Swapping side chains on a minibinder for a DUF1871 protein

The target is a DUF1871 domain-containing protein from Sphingomonadaceae.

Target sequence: MSSIADLQMIQIILHWAWDPIGVRGIEGASDEYDMYALQVLKLLETDAPTDEIANHLTAIVCDRIGLPSNPDRDSDVATMLSQLYAIGR

Starting minibinder: MSEEEFIDDIVKQFLLLHKRIMKIVEKGKKSKKDREELRKLLKDLKDFKKNIEEYLKNNEPKSEKEKKAMLTIIILADLIIDYLEKELAQ

Co-folded model of the target and the binder:
């Protein structure tokens, strides 16, 4: 899977499975998490363990967005990210 | 068709379906024509999910990695299906 396809899949996962703000279906918000998708791609490219990816997602929720943490969601999302990135590797 | 070819095809198909869906979903106001197109895409996405489910029923994936990847795509498709069904019920 190409780097472009990797980024597209990460974007889909963040929009549909993660979505801590609740932007699904909101006009003009489909790119809300695109910067975080680039950060996640970098973590995956450096073989970051799934727990590190989950902690990164939680830090975004708490420190950047300012919402209460949801570690179970962030762990499930990190698992999805790792599983789909592993295709063809 | 090999498992590798099947997985490549479903990833490509999923990315294309998602792009078409988002082109409409990201609009603020949706016309009658937009809603009709979403209904067609919803059917296509349900057929896409069913195709993966039938593959898994009839084939044993070579590894747990490939099985988990296909199951994850099904989960994502279900999230989008659930959203579209609620959107179109309005």
């Amino acid at each position: 899977m190409s780097s472009i396809a990797d980024l597209q899949m990460i974007q889909i996962i963040l929009h549909w499975a993660w979505d801590p703000i609740g932007v699904r279906g909101i006009e003009g918000a489909s790119d809300e998490y695109d910067m975080y998708a680039l950060q996640v791609l970098k973590l995956l490219e450096t073989d970051a363990p799934t727990d590190e990816i989950a902690n990164h997602l939680t830090a975004i929720v708490c420190d950047r967005i300012g919402l209460p943490s949801n570690p179970d969601r962030d762990s499930d999302v990190a698992t999805m990210l790792s599983q789909l990135y592993a295709i063809g590797r | 068709m090999s498992e590798e070819e099947f997985i490549d095809d479903i990833v490509k198909q999923f990315l294309l379906l998602h792009k078409r869906i988002m082109k409409i979903v990201e609009k603020g106001k949706k016309s009658k024509k937009d809603r009709e197109e979403l209904r067609k895409l919803l059917k296509d996405l349900k057929d896409f999910k069913k195709n993966i489910e039938e593959y898994l029923k009839n084939n044993e994936p070579k590894s747990e990695k490939e099985k988990k990847a296909m199951l994850t795509i099904i989960i994502l498709a279900d999230l989008i299906i659930d959203y579209l069904e609620k959107e179109l019920a309005q």

Nothing here was measured in the lab: all structures and binding effects are computational predictions.

The first trial is V25L, in the binder's first helix, and its predicted affinity shows no real departure from the parent, the best design so far. Valine only grazes the target's G25, while the longer leucine reaches the target's W16. Nearby, binder E26 settles against target S30, and binder G28 loses a backbone hydrogen bond to target E27. These changes may cancel out, or each may count for little. The parent keeps its valine.

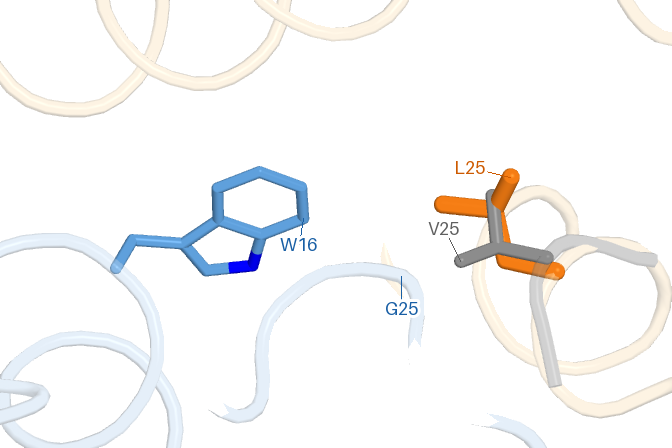
V25L beside target W16 and G25, with the old side chain in gray, the new one in orange and the target's residues in blue. Here and below, any dashes link polar atoms that lie close in one sampled model; a bond that most other predictions lack is treated as absent in the text.

In the L79M variant, predicted recognition of the target is poorer. Position 79 sits in the binder's third helix, and both leucine and methionine lie against the target's W16 and A17, so the contacts alone do not explain the drop. One possibility is that this spot suits a compact, branched side chain. Methionine is also hydrophobic, but it is more flexible and has more freedom to lose when held in place. The swap is dropped.

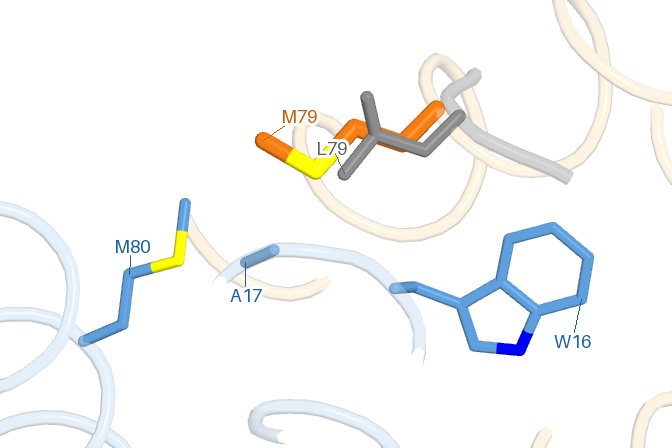
L79M with target W16, A17 and M80.

E26L, at the end of the binder's first helix, produces looser modelled binding than the parent. Glutamate forms a hydrogen bond with S30, in a loop of the target. Leucine still rests against that serine, but its side chain has no polar atoms with which to bond. The likely lesson is that this loop needs a polar partner, and that simply touching it is a poor substitute. E26 stays for the next trial.

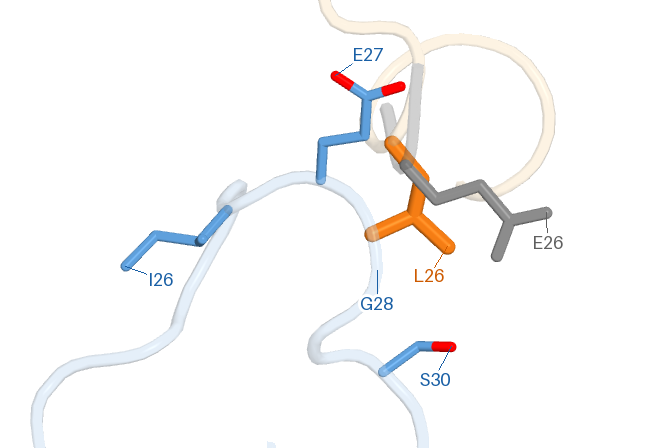
E26L with target I26, E27, G28 and S30.

With L76F, the binder is predicted to bind far more weakly than the parent. L76, in the third helix, nestles against I13 and M80, two hydrophobic residues on the target's helices. The phenylalanine variant cannot be placed on the target with any confidence, so there are no reliable new contacts to compare. A plausible reading is that leucine already fills the space, and a larger, rigid ring cannot fit without pushing the two proteins apart. Leucine is retained.

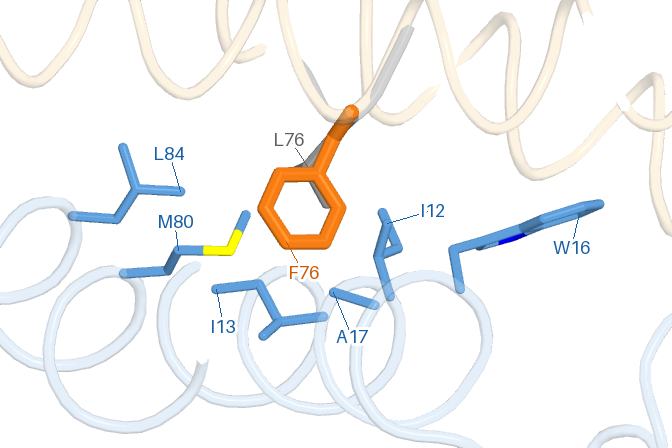
L76F, with the variant laid onto the earlier design's pose, among target I12, I13, W16, A17, M80 and L84.

Next is Y83M, and predicted affinity declines steeply from the parent. The tyrosine, farther along the third helix, lies against the target's W16 and R24. With methionine in its place, the prediction again fails to settle on a trustworthy binding arrangement. Aromatic rings offer a broad, rigid face that suits both tryptophan and arginine neighbors, and a thin, flexible chain probably cannot replace that surface. The parent is unchanged.

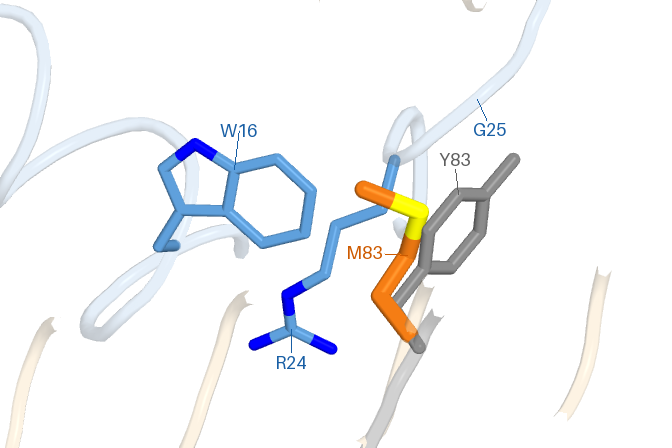
Y83M, with the variant laid onto the earlier design's pose, beside target W16, R24 and G25.

In the H18V variant, the target is predicted to be recognized less well. From the first helix, histidine touches the target's I12 and W16 and also forms a hydrogen bond with W16. Valine keeps only I12. Elsewhere, binder V11 picks up target I87, and the backbone bond from binder G28 to target E27 disappears. Losing hold of W16 seems the likeliest cause, although this swap cannot separate the value of histidine's ring from that of its hydrogen bond. H18 stays.

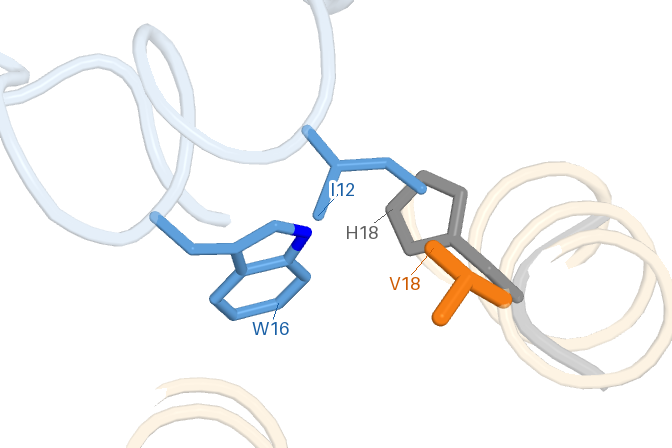
H18V with target I12 and W16.

A69L, in the third helix, gives looser predicted binding than the parent. Alanine and leucine both meet the target's I87, but the surroundings change. Binder T72, about a turn along the helix, loses its hydrogen bond to target Q83 and its contact with target L84. Binder L76 gains target I12 and binder E26 gains contact with target S30, apparently without making up the difference. This suggests that a small residue at 69 lets the helix sit close, while a bulky one nudges its neighbors out of position. Alanine is kept.

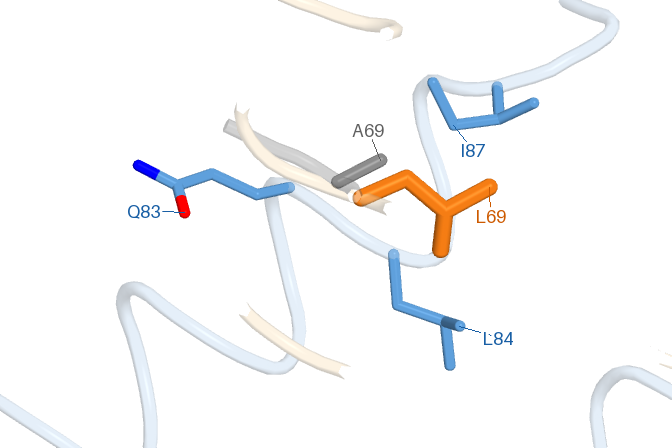
A69L with target Q83, L84 and I87.

The K27R binder is expected to bind more weakly than the parent. Position 27 lies in the loop after the first helix, and lysine and arginine, both positively charged, only brush the target's E27. The local backbone pairing shifts: binder G28 loses its hydrogen bond to target E27, while binder E26 gains a backbone-to-backbone bond with target G28. That exchange offers no clear explanation for the decline, and the swap is set aside.

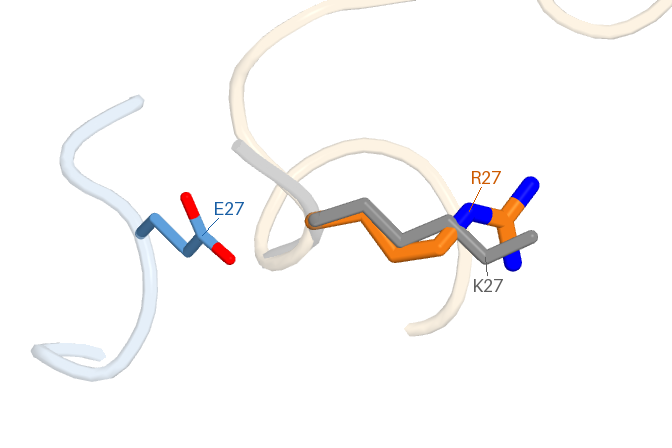
Binder K27R near target E27.

For E26D, predicted affinity shows a large improvement over the parent. Aspartate keeps the hydrogen bond to target S30, and its backbone now pairs with that of target G28, while the bond from binder G28 to target E27 is lost. The same backbone exchange appears with K27R, which fares worse, so it is unlikely to be the whole explanation.

The side chain itself is the stronger suspect. Aspartate carries the same charge as glutamate on a chain one carbon shorter, which may hold the acidic group closer to the target's loop with less flexibility to give up. Together with E26L, this points to a position that needs both polar chemistry and the proper reach. The E26D variant becomes the parent.

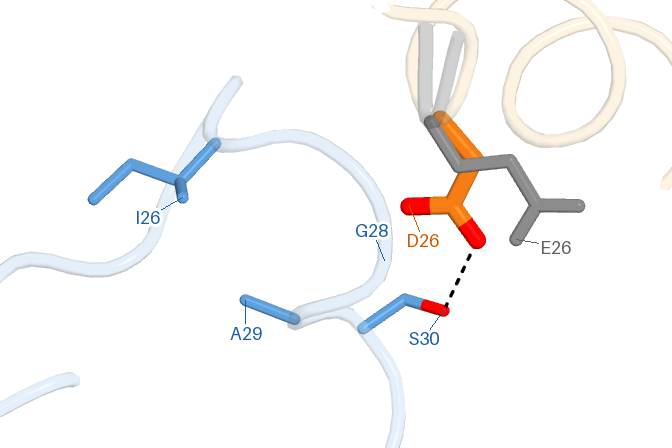
E26D with target I26, G28, A29 and S30.

In the L15S variant, predicted recognition is much poorer. Leucine, in the middle of the first helix, covers a patch formed by the target's A5, Q8 and M9. Serine loses A5 and makes only glancing contact with the other two. Binder L76 also loses target M80, while binder M22 gains target S30. A small polar side chain probably leaves the patch poorly covered, and the change on the third helix hints that L15 helps seat the binder as a whole. Leucine remains.

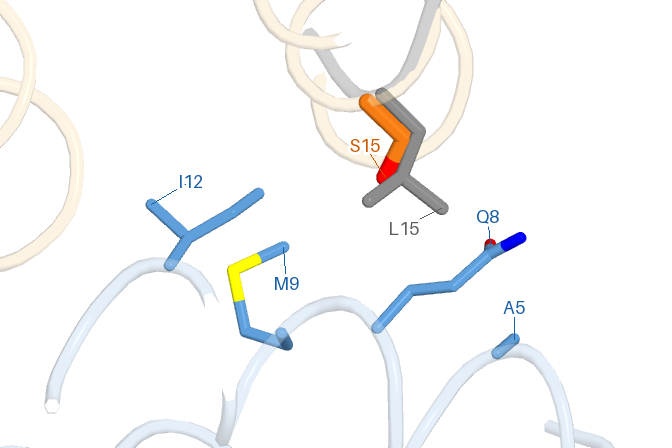
L15S with target A5, Q8, M9 and I12.

Y83F produces tighter predicted binding than the parent. In this parent, tyrosine lies against the target's W16 and G25. Phenylalanine keeps both and adds R24. The swap removes only the hydroxyl group, which shows no hydrogen bond to the target, and the bare ring may fit more snugly without it. Set beside Y83M, the result suggests that the aromatic ring is what matters here. Y83F is carried forward with E26D as the new parent.

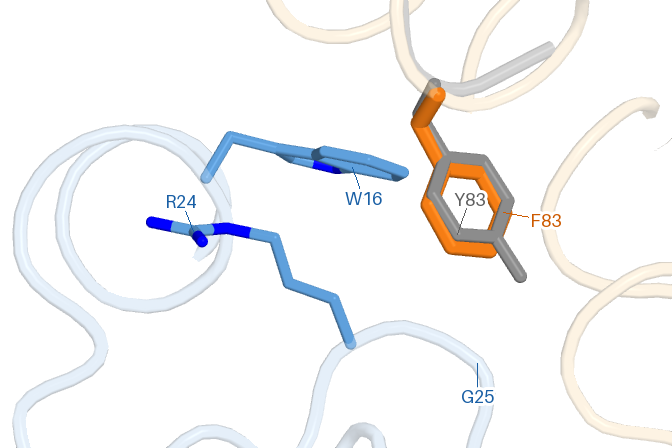
Y83F with target W16, R24 and G25.

With I75K, the binder is predicted to bind about as strongly as the parent. Although it is next to L76 in the third helix, residue 75 only skims the target's M80, whether it is isoleucine or lysine. Trading a hydrophobic side chain for a charged one with so little effect suggests a position at the rim, where the charge can stay in water. With no gain, the swap is not adopted.

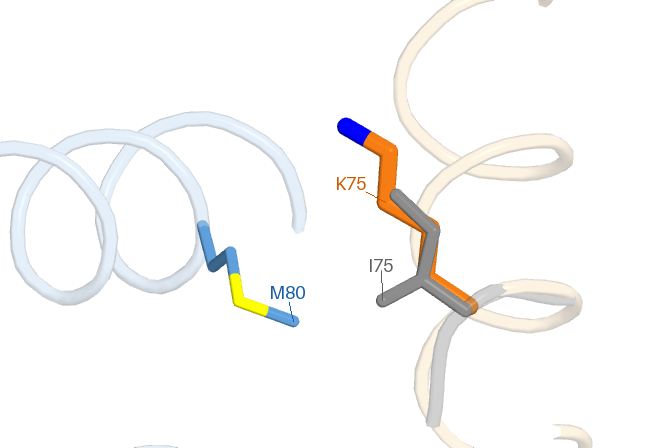
I75K near target M80.

The next trial, K65R, brings a decline in predicted affinity. Near the start of the third helix, lysine lies along the target's A86 and, in this parent, forms a hydrogen bond with the backbone of target R89. Arginine has only a faint touch with either. The charge is the same, so shape may be the issue: arginine's broad, flat tip may not sit where lysine's slim chain does, costing both the close contact and the bond. K65 stays.

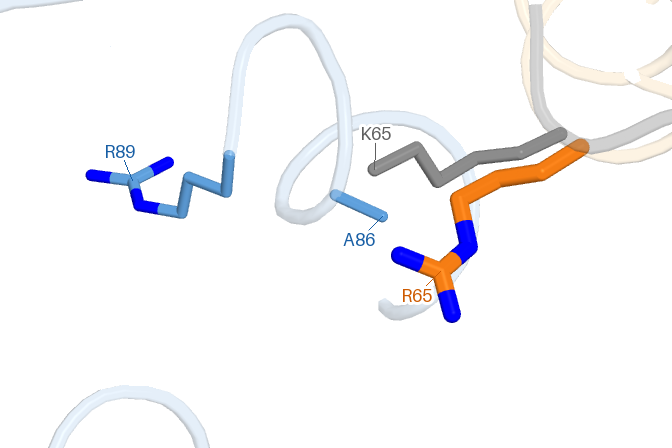
K65R with target A86 and R89.

In the L79Q variant, modelled recognition of the target is far poorer. Where leucine rests firmly against the target's W16 and A17, glutamine hardly reaches W16 and loses A17. The effects spread along the helix, as binder F83 loses target R24 and binder K65 loses its bond to the backbone of target R89. Glutamine is flexible and unbranched near its base, somewhat like the methionine tried earlier, but it also brings a polar amide to a nonpolar surface. That may be why its penalty is larger. The parent keeps leucine.

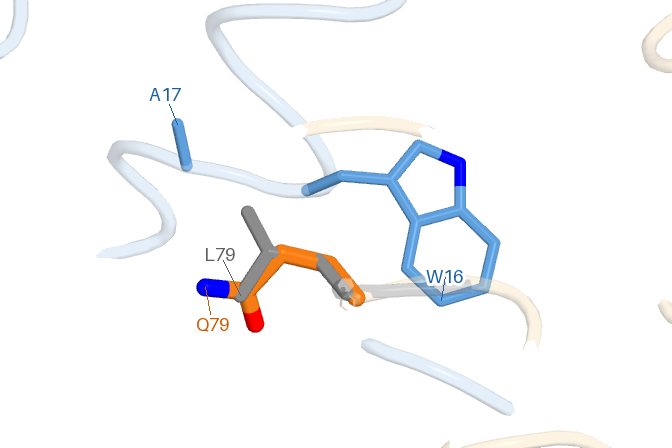
L79Q with target W16 and A17.

E66L, compared with the parent, produces roughly equivalent predicted binding. The glutamate, early in the third helix, has no consistent contact with the target, and leucine just grazes the target's I87. A hydrophobic side chain generally helps when it buries surface, and this one seems to bury too little to matter. The swap is not kept.

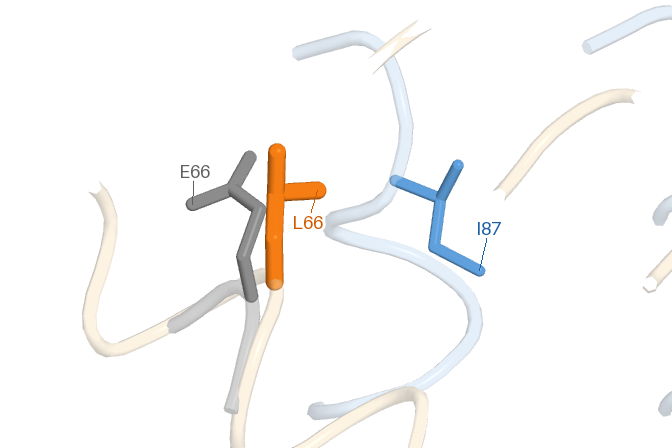
E66L near target I87.

The D8I binder is expected to bind about as well as the parent. Neither aspartate nor isoleucine at this position in the first helix makes lasting contact with the target. That probably explains why removing a charge has so little effect, and D8 is left in place.

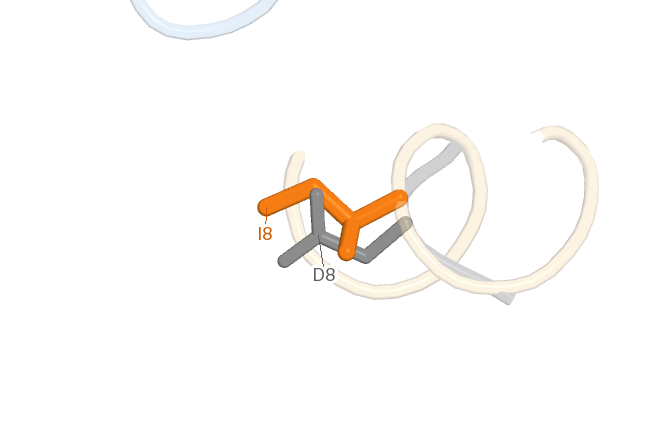
D8I on the binder, with no target residue close enough to be drawn.

For L79I, predicted affinity shows no real change from the parent. Isoleucine keeps leucine's contacts with the target's W16 and A17. With methionine worse and glutamine far worse, the position appears to favor a branched, nonpolar side chain. Binder K65 loses its hydrogen bond to the backbone of target R89 at no evident cost, which cautions against blaming that bond alone for the K65R or L79Q results. The parent stays as it is.

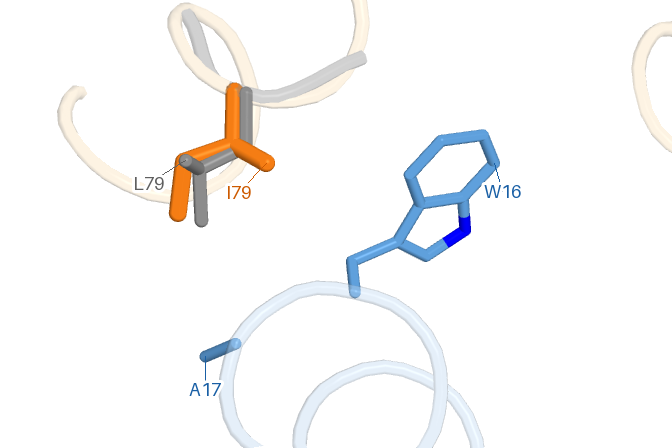
L79I with target W16 and A17.

The best design overall carries E26D and Y83F. It is predicted to bind far better than the starting minibinder, and its modelled interface is a confident one. In that model, binder D26 forms hydrogen bonds with the backbone of target G28, A29 and S30 as well as with the S30 side chain.

Final sequence: MSEEEFIDDIVKQFLLLHKRIMKIVDKGKKSKKDREELRKLLKDLKDFKKNIEEYLKNNEPKSEKEKKAMLTIIILADLIIDFLEKELAQ

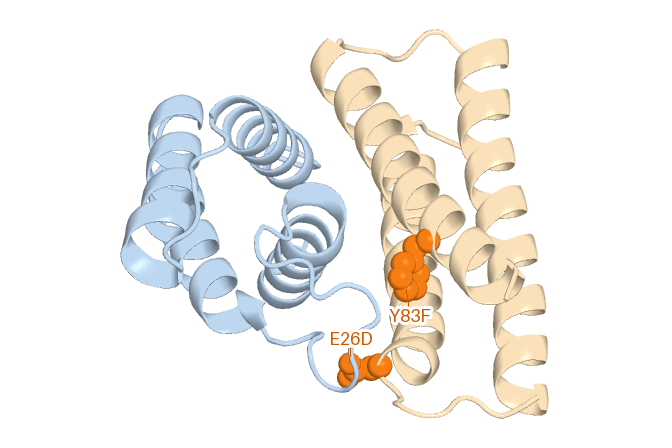
The whole final complex, with the target in pale blue, the binder in pale orange and the side chains that differ from the start as orange spheres.

For this target, the predictions favor a close-fitting, mostly hydrophobic face on the binder's first and third helices, with a polar anchor at one end. The target's W16 is the hub, surrounded by binder H18, M22, L79, I80 and F83. Among the side chains tried, the binder does best with histidine at 18, leucine or isoleucine at 79, and phenylalanine at 83. It also benefits from leucine at 15 to cover target A5, Q8 and M9, and leucine at 76 to fit against target I13 and M80. The anchor is a short, acidic aspartate at 26, facing the target loop from G28 to S30. Binder I7, V11, F14, K68, T72 and I73 also line the interface, but like M22 and I80 they are never swapped, so their preferences remain open.

The predictions argue against extra bulk at binder positions 69 and 76, serine at 15, glutamine or methionine at 79, leucine at 26, and removing the ring at 18 or 83. They also prefer lysine to arginine at 27 and 65. Binder positions 8, 25, 66 and 75 tolerate the swaps tried, but show no predicted gain from them.